# A nanobody against a bacterial AraC family transcriptional regulator

Target sequence: MNKIAKAITGNTVKSFIDNFVILEIKRQLAISDISIKELTYLMGFEEPTNFVKYFKKHTSHSPSQFRKILKK

Starting nanobody, numbered sequentially along the chain: QLQLVESGGGLVQPGGSLRLSCEASGSISRFYLMAWYRQAPGKQRELVAWITRLGTTYYADSVKGRFTISRDNAKNTVYLQMNSLRPEDTAIYYCAASEFVGPDRETHWGKGTPVTVSS

Backbone model:
């Protein structure tokens, strides 16, 4: 059975959304100098503290640290 | 409180088209993610498509190339254009909205609009 053809349901949806959101945050950090505060609200987070915790949980870096890595 | 009302469902023959609408009682610009889900009898609710505040879209493999999601923030409405409909697309279609995607994520659901694809 082809895994790519499987419907996205339940807990798989949460994981899929998380992966998508993390990739989009990384893309925004790479393509522009948008402030962390602005990116917080753009990406649908209530406040910067929640955004930073979320990004660290999923990537082990703060958004600022991640952006510095990209500029190497 | 946010209310999401779906419309546009109905009975259609295979190969036909329908356009679903989801109208919100408040501004949809505050929502990062707007999505369509569907649930057929006896099956789990499954993701069909979403669109982000940035306009980035996702489609389930089963509908890619046949369905198109769009949002009109001025009309507080999200659309699902469904072309080349098949019997397996028969389901109740639900609109969903998520303001926050991190730890505070909460999904608001519409009541659904039934779609039947049958000869």
């Amino acid at each position: 059975m082809n895994k790519i053809a499987k419907a996205i349901t339940g807990n798989t949806v949460k994981s899929f959304i998380d992966n998508f959101v993390i990739l989009e945050i990384k893309r925004q950090l790479a393509i522009s100098d948008i402030s962390i505060k602005e990116l917080t609200y753009l990406m649908g987070f209530e406040e910067p503290t929640n955004f930073v915790k979320y990004f660290k949980k999923h990537t082990s870096h703060s958004p600022s640290q991640f952006r510095k890595i990209l500029k190497k | 409180q946010l209310q999401l009302v779906e419309s546009g469902g109905g009975l259609v023959q295979p190969g036909g088209s329908l356009r679903l609408s989801c109208e919100a009682s408040g501004s949809i610009s505050r929502f990062y993610l707007m999505a369509w889900y569907r649930q057929a009898p006896g099956k789990q609710r499954e993701l069909v498509a979403w669109i982000t505040r940035l306009g980035t879209t996702y489609y389930a493999d089963s509908v890619k190339g046949r369905f198109t999601i769009s949002r009109d923030n001025a009309k507080n409405t999200v659309y699902l254009q469904m072309n080349s409909l098949r019997p397996e697309d028969t389901a109740i279609y639900y609109c969903a909205a998520s303001e926050f995607v991190g730890p505070d994520r909460e999904t608001h659901w519409g009541k659904g609009t039934p779609v039947t694809v049958s000869s």

All structures and binding outcomes described here were computed, and none was measured.

## The CDR2 and CDR3 contacts

The first mutant combined T56G in CDR2 with V101I and G102S in CDR3, and it ranked worse than the starting design. Binder Thr56 had rested on target Phe20, while binder Val101 had met target Val21 and Phe45 and made a backbone hydrogen bond to Gly44. The mutant could not be placed reliably on the target, so no single replacement could be blamed.

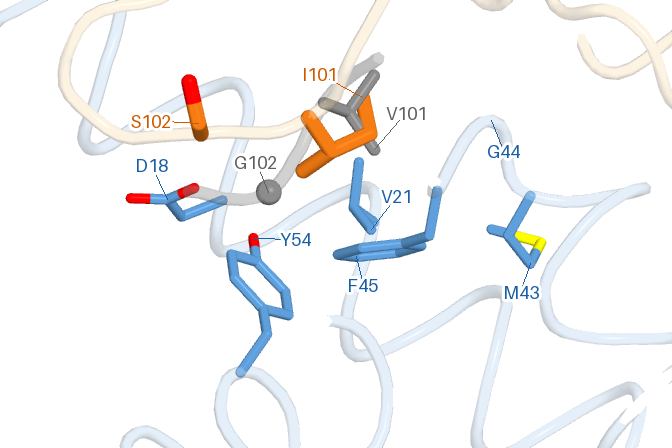
V101I and G102S near target Val21, Gly44 and Phe45, with old side chains gray, new ones orange and target residues blue. Only one of the repeated predictions is pictured each time, with dashes for its possible hydrogen bonds; the text goes by what most predictions agree on, which may be fewer bonds.

R53F, in CDR2, also scored below the starting design. The arginine had donated hydrogen bonds to the backbone of target Tyr41 and Leu42. A phenyl ring cannot do so, which may explain the result, although no dependable complex emerged.

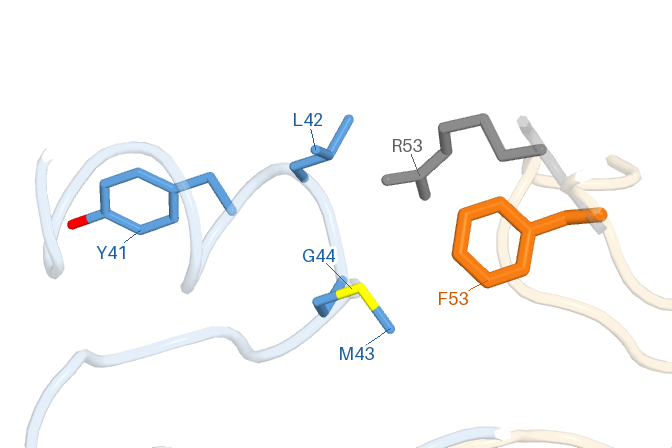
R53F beside target Tyr41 and Leu42.

Together, T56E, F100R and D104N were expected to reduce affinity greatly. They removed the charge of binder Asp104 near target Glu46, but also the binder's Phe100 ring, which had lain against target Phe45 and Glu46. Lost aromatic packing may have outweighed any relief of repulsion, but the new binding geometry was uncertain.

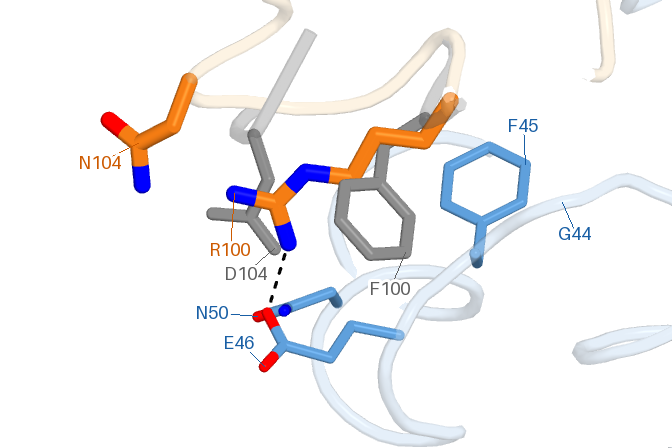
F100R and D104N near target Phe45 and Glu46.

The predicted effect of L54F in CDR2 was negative. The leucine had fitted against target Glu24 and Leu42. A rigid ring may suit that space poorly, though there was no trustworthy model to show it.

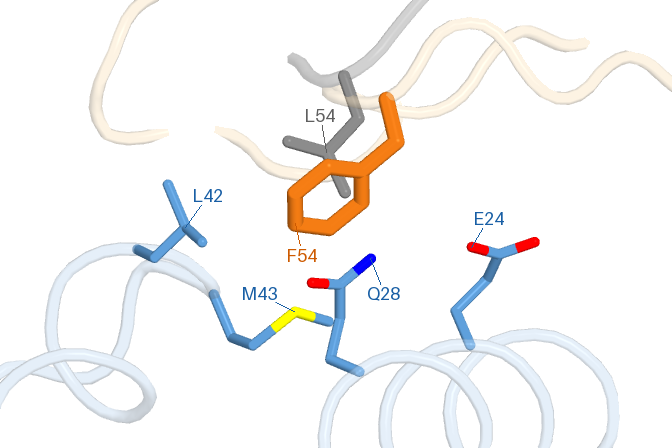
L54F near target Glu24, Gln28 and Leu42.

A mutant carrying R53V, T56L and F100K ranked far worse and yielded no convincing complex. It gave up both the hydrogen-bonding group of binder Arg53 and the ring of binder Phe100, either of which could have mattered.

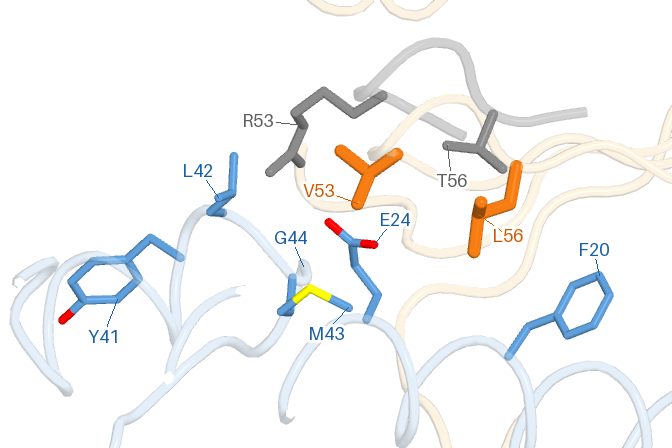
R53V and T56L near target Phe20, Tyr41 and Leu42.

With T56S, E99R and D104E, the nanobody ranked far better, and this mutant became the best design so far. Binder Ser56 kept the contact with target Phe20 and added a hydrogen bond to Glu24. Whereas binder Asp104 had sat near the like charge of target Glu46, the longer glutamate formed a salt bridge with target Lys57. Binder Arg99 found no lasting partner, and binder Phe100 exchanged its contact with target Glu46 for one with Tyr54. The new polar pairs plausibly helped, but their contributions were not separated.

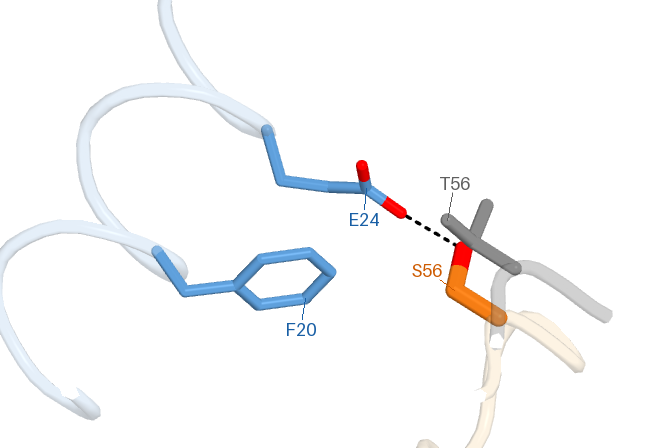
T56S beside target Phe20 and Glu24.

Adding T57I in CDR2 was expected to enhance affinity, and it was carried forward. Neither side chain steadily touched the target, so the effect was presumably indirect. Tyr32 in the binder's CDR1 gained a hydrogen bond to target Glu24, while binder Asp61 lost contact with target Ala5.

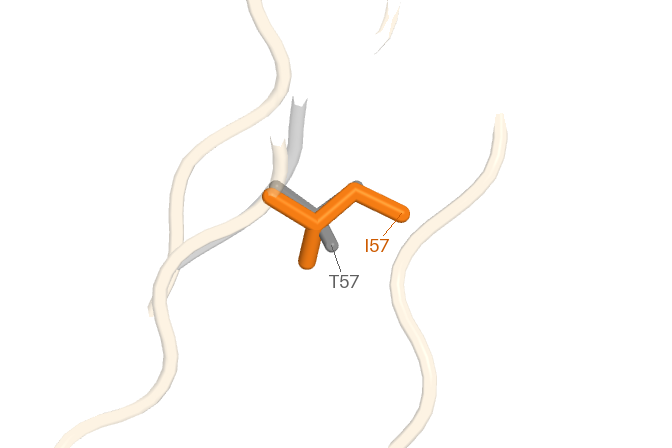
T57I, with no target residue close enough to be drawn.

## Around the target helices bearing Glu24 and Lys53

L33F, in CDR1, scored below the best design so far. The leucine had touched target Ile17, and the ring reached Phe20 and Val21 as well. However, neighbouring binder Tyr32 lost its contacts with target Val21 and Glu24, including the hydrogen bond. The larger residue apparently gained surface at its neighbour's expense.

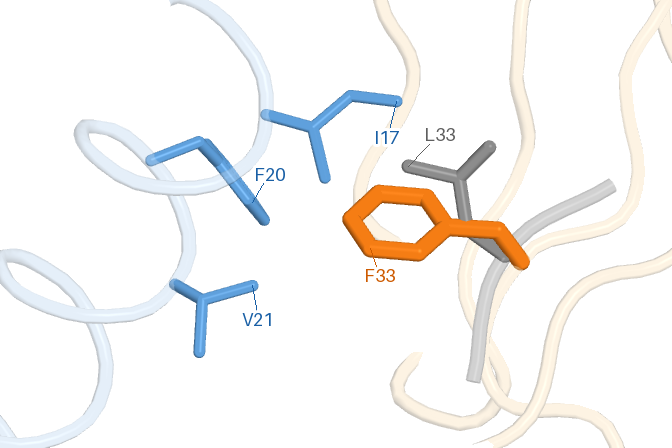
L33F against target Ile17, Phe20 and Val21.

The CDR3 mutant P103G was expected to be a weaker binder. Proline had nestled against target Asn50 and Lys53, whereas glycine only grazed Asn50 and Tyr54. Binder Tyr32 again parted from target Glu24. Besides removing a packing surface, glycine probably loosened a loop that proline had restrained.

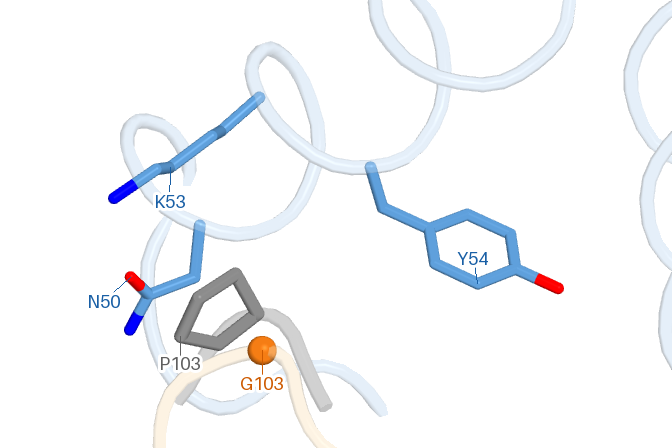
P103G near target Asn50, Lys53 and Tyr54.

S56I ranked worse. Isoleucine lay against target Phe20 and Glu24 but could not reproduce the serine's hydrogen bond to the latter, and binder Tyr32 lost its own as well. A small hydroxyl-bearing residue seemed to suit this carboxylate better than a hydrocarbon did.

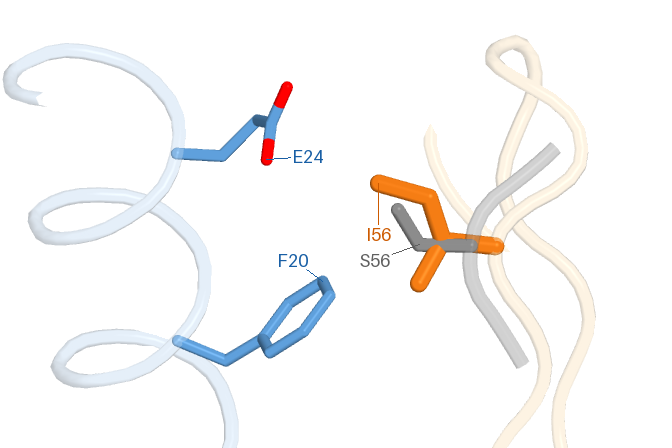
S56I beside target Phe20 and Glu24.

For T52S, also in CDR2, the predicted effect was negative. Serine preserved the hydrogen bond to target Glu24 but lost the contact with Phe20. Threonine probably served both, offering its hydroxyl to the acid and its methyl group to the ring.

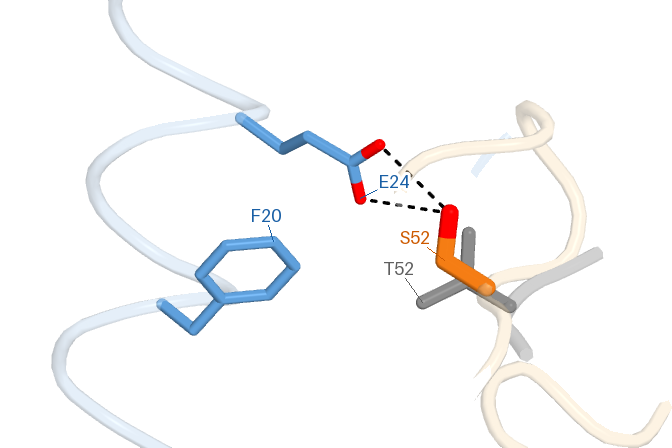
T52S beside target Phe20 and Glu24.

Pairing S56Y with G102D gave a mutant that scored far below the best design so far and had no reliable bound arrangement. Tyrosine may have crowded the site where serine bonded to target Glu24. Aspartate, meanwhile, added charge where glycine had skimmed target Phe45 and Asn50. Either could have been responsible.

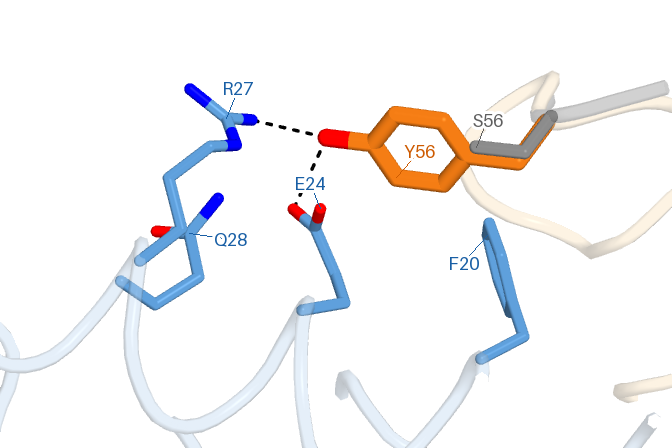
S56Y near target Phe20, Glu24 and Arg27.

## The target's Phe45 loop and Phe16 patch

R53A was expected to reduce affinity. Arginine had bonded to the backbone of target Leu42 and lain along Met43 and Gly44, while alanine made no persistent contact. Taken with R53F, this suggested that the position needed both reach and a hydrogen-bond donor.

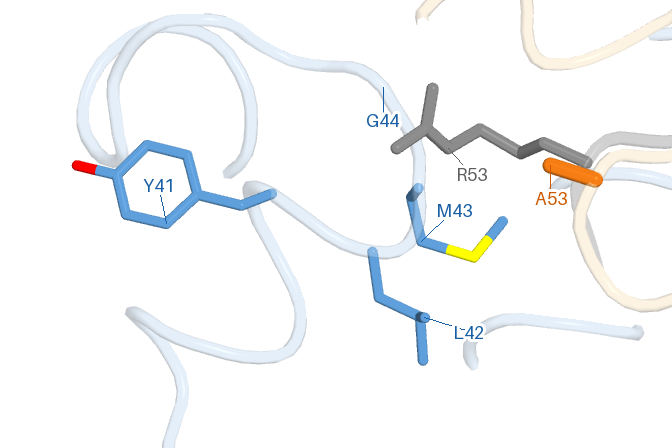
R53A near target Leu42, Met43 and Gly44.

The double mutant with R30F in CDR1 and F100N in CDR3 ranked far worse. Binder Arg30 had formed a salt bridge with target Glu46, and phenylalanine found no steady contact in its place. Binder Phe100 had spanned target Val21, Phe45 and Tyr54, but the smaller, polar asparagine met only Gly44 and Phe45. Both losses may have contributed.

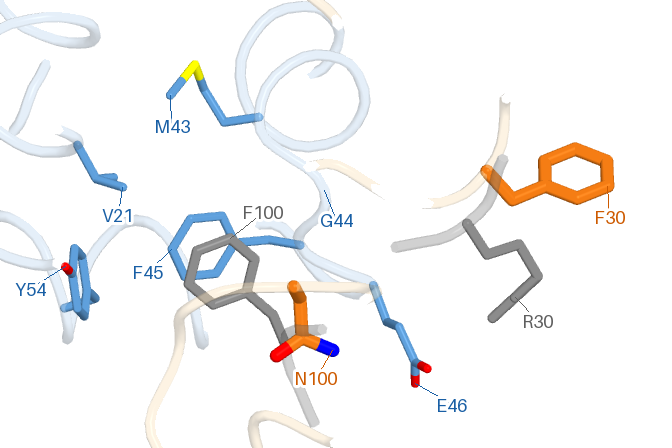
F100N and R30F near target Phe45, Glu46 and Tyr54.

W50M in CDR2, combined with S98D in CDR3, scored above the best design so far, and both replacements were kept. Methionine covered target Phe16, Ile17 and Phe20, as tryptophan had, while binder Asp98 merely brushed target Ile17. Binder Ser56 gained a hydrogen bond to target Arg27, and binder Tyr58 reached target Phe20, although binder Arg53 and Phe100 lost some packing. The flexible methionine may have let CDR2 settle differently, but neither replacement was tested alone.

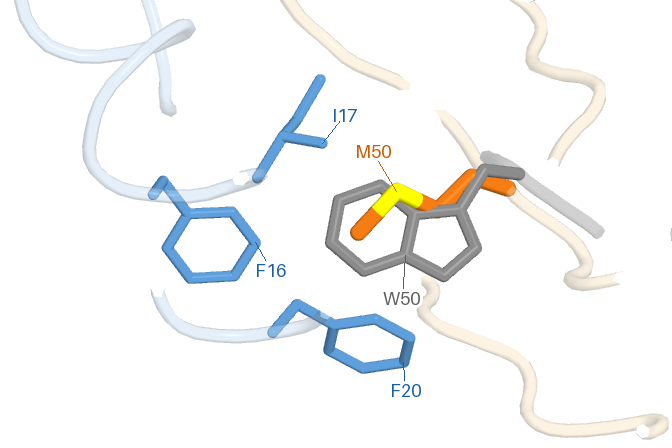
W50M against target Phe16, Ile17 and Phe20.

The predicted effect of F100V, G102Y and R105W together was strongly negative. Of target Met43, Phe45 and Tyr54, which binder Phe100 had touched, valine retained only Phe45. Binder Tyr102 reached target Asn50, Lys53 and Tyr54, apparently displacing binder Pro103. Tryptophan removed the charge of binder Arg105 near target Lys14, but lost the bond to that residue's backbone and traded a salt bridge with target Asp18 for a hydrogen bond. The new aromatic contacts seemed insufficient compensation.

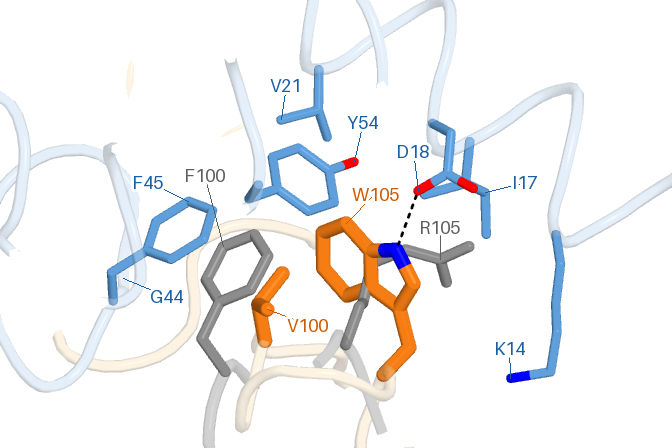
R105W and F100V near target Lys14, Asp18, Phe45 and Tyr54.

## The surface between target Glu24 and Leu42

L54Y ranked worse. Tyrosine touched target Glu24, Gln28 and Leu42, just as leucine had, so the contacts did not explain the result. It did echo L54F, suggesting a preference for an aliphatic shape.

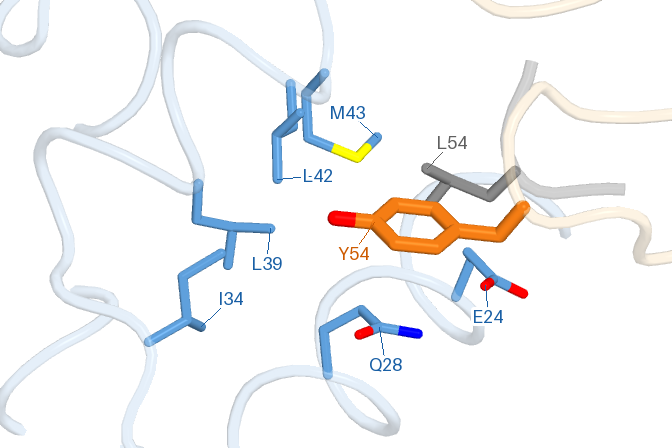
L54Y near target Glu24, Gln28 and Leu42.

The mutant carrying Y32W and L54P was expected to be a much weaker binder. Tryptophan stayed against target Val21, Glu24 and Met43 but lost the tyrosine's hydrogen bond to Glu24, and proline scarcely reached target Glu24 and Leu42. The bond from binder Thr52 to target Glu24 also disappeared, as did the bridge from binder Glu104 to target Lys57. Proline may have distorted CDR2, though its share of the loss was unknown.

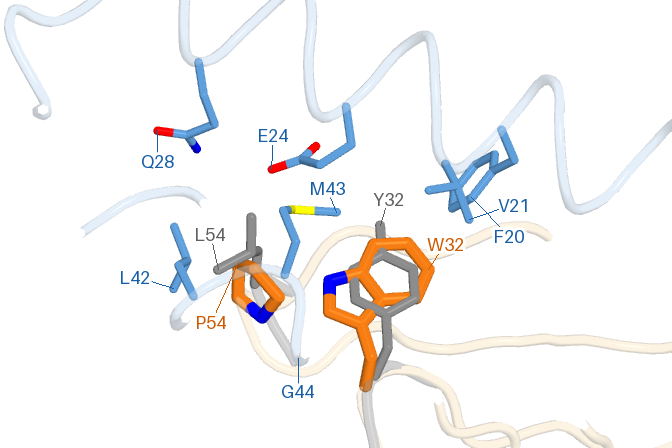
Y32W and L54P near target Val21, Glu24, Leu42 and Met43.

## The interface as a whole

The best design overall carried W50M, T56S, T57I, S98D, E99R and D104E. It ranked far better than the starting nanobody, and its interface was predicted with confidence.

Final sequence: QLQLVESGGGLVQPGGSLRLSCEASGSISRFYLMAWYRQAPGKQRELVAMITRLGSIYYADSVKGRFTISRDNAKNTVYLQMNSLRPEDTAIYYCAADRFVGPERETHWGKGTPVTVSS

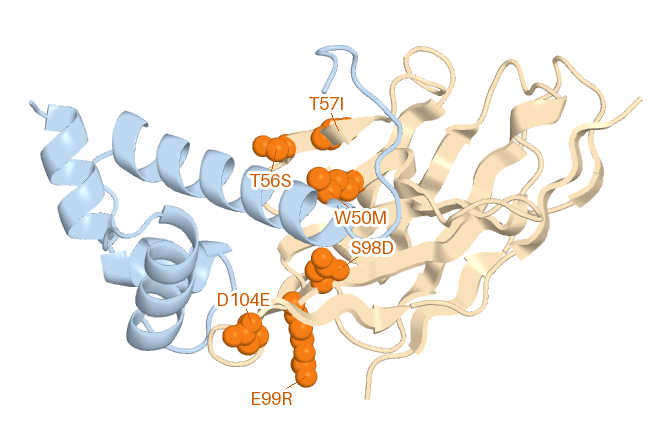
The final complex, with the target pale blue, the binder pale orange and side chains that differ from the start as orange spheres.

The predictions favored a binder that covered target Phe16, Ile17 and Phe20 with hydrophobic side chains, here Met50 and Tyr58, and surrounded target Glu24 with hydroxyls from binder Tyr32, Thr52 and Ser56. Near target Leu42, they preferred a long hydrogen-bond donor at binder position 53 and leucine at 54. Isoleucine at 57 helped without steady contact, and framework residues, including Leu47, met the target's N-terminal stretch but were never varied.

In CDR3, the favored arrangement was an aromatic Phe100 against target Phe45 and Tyr54, a rigid Pro103, and charged Glu104 and Arg105 paired with target Lys57 and Asp18, respectively. The predictions argued against rings at binder positions 33, 53 and 54, bulky residues at 56, and trimming the side chains at 52, 53 or 103. Extra packing was generally disfavored when it cost an existing hydrogen bond or salt bridge.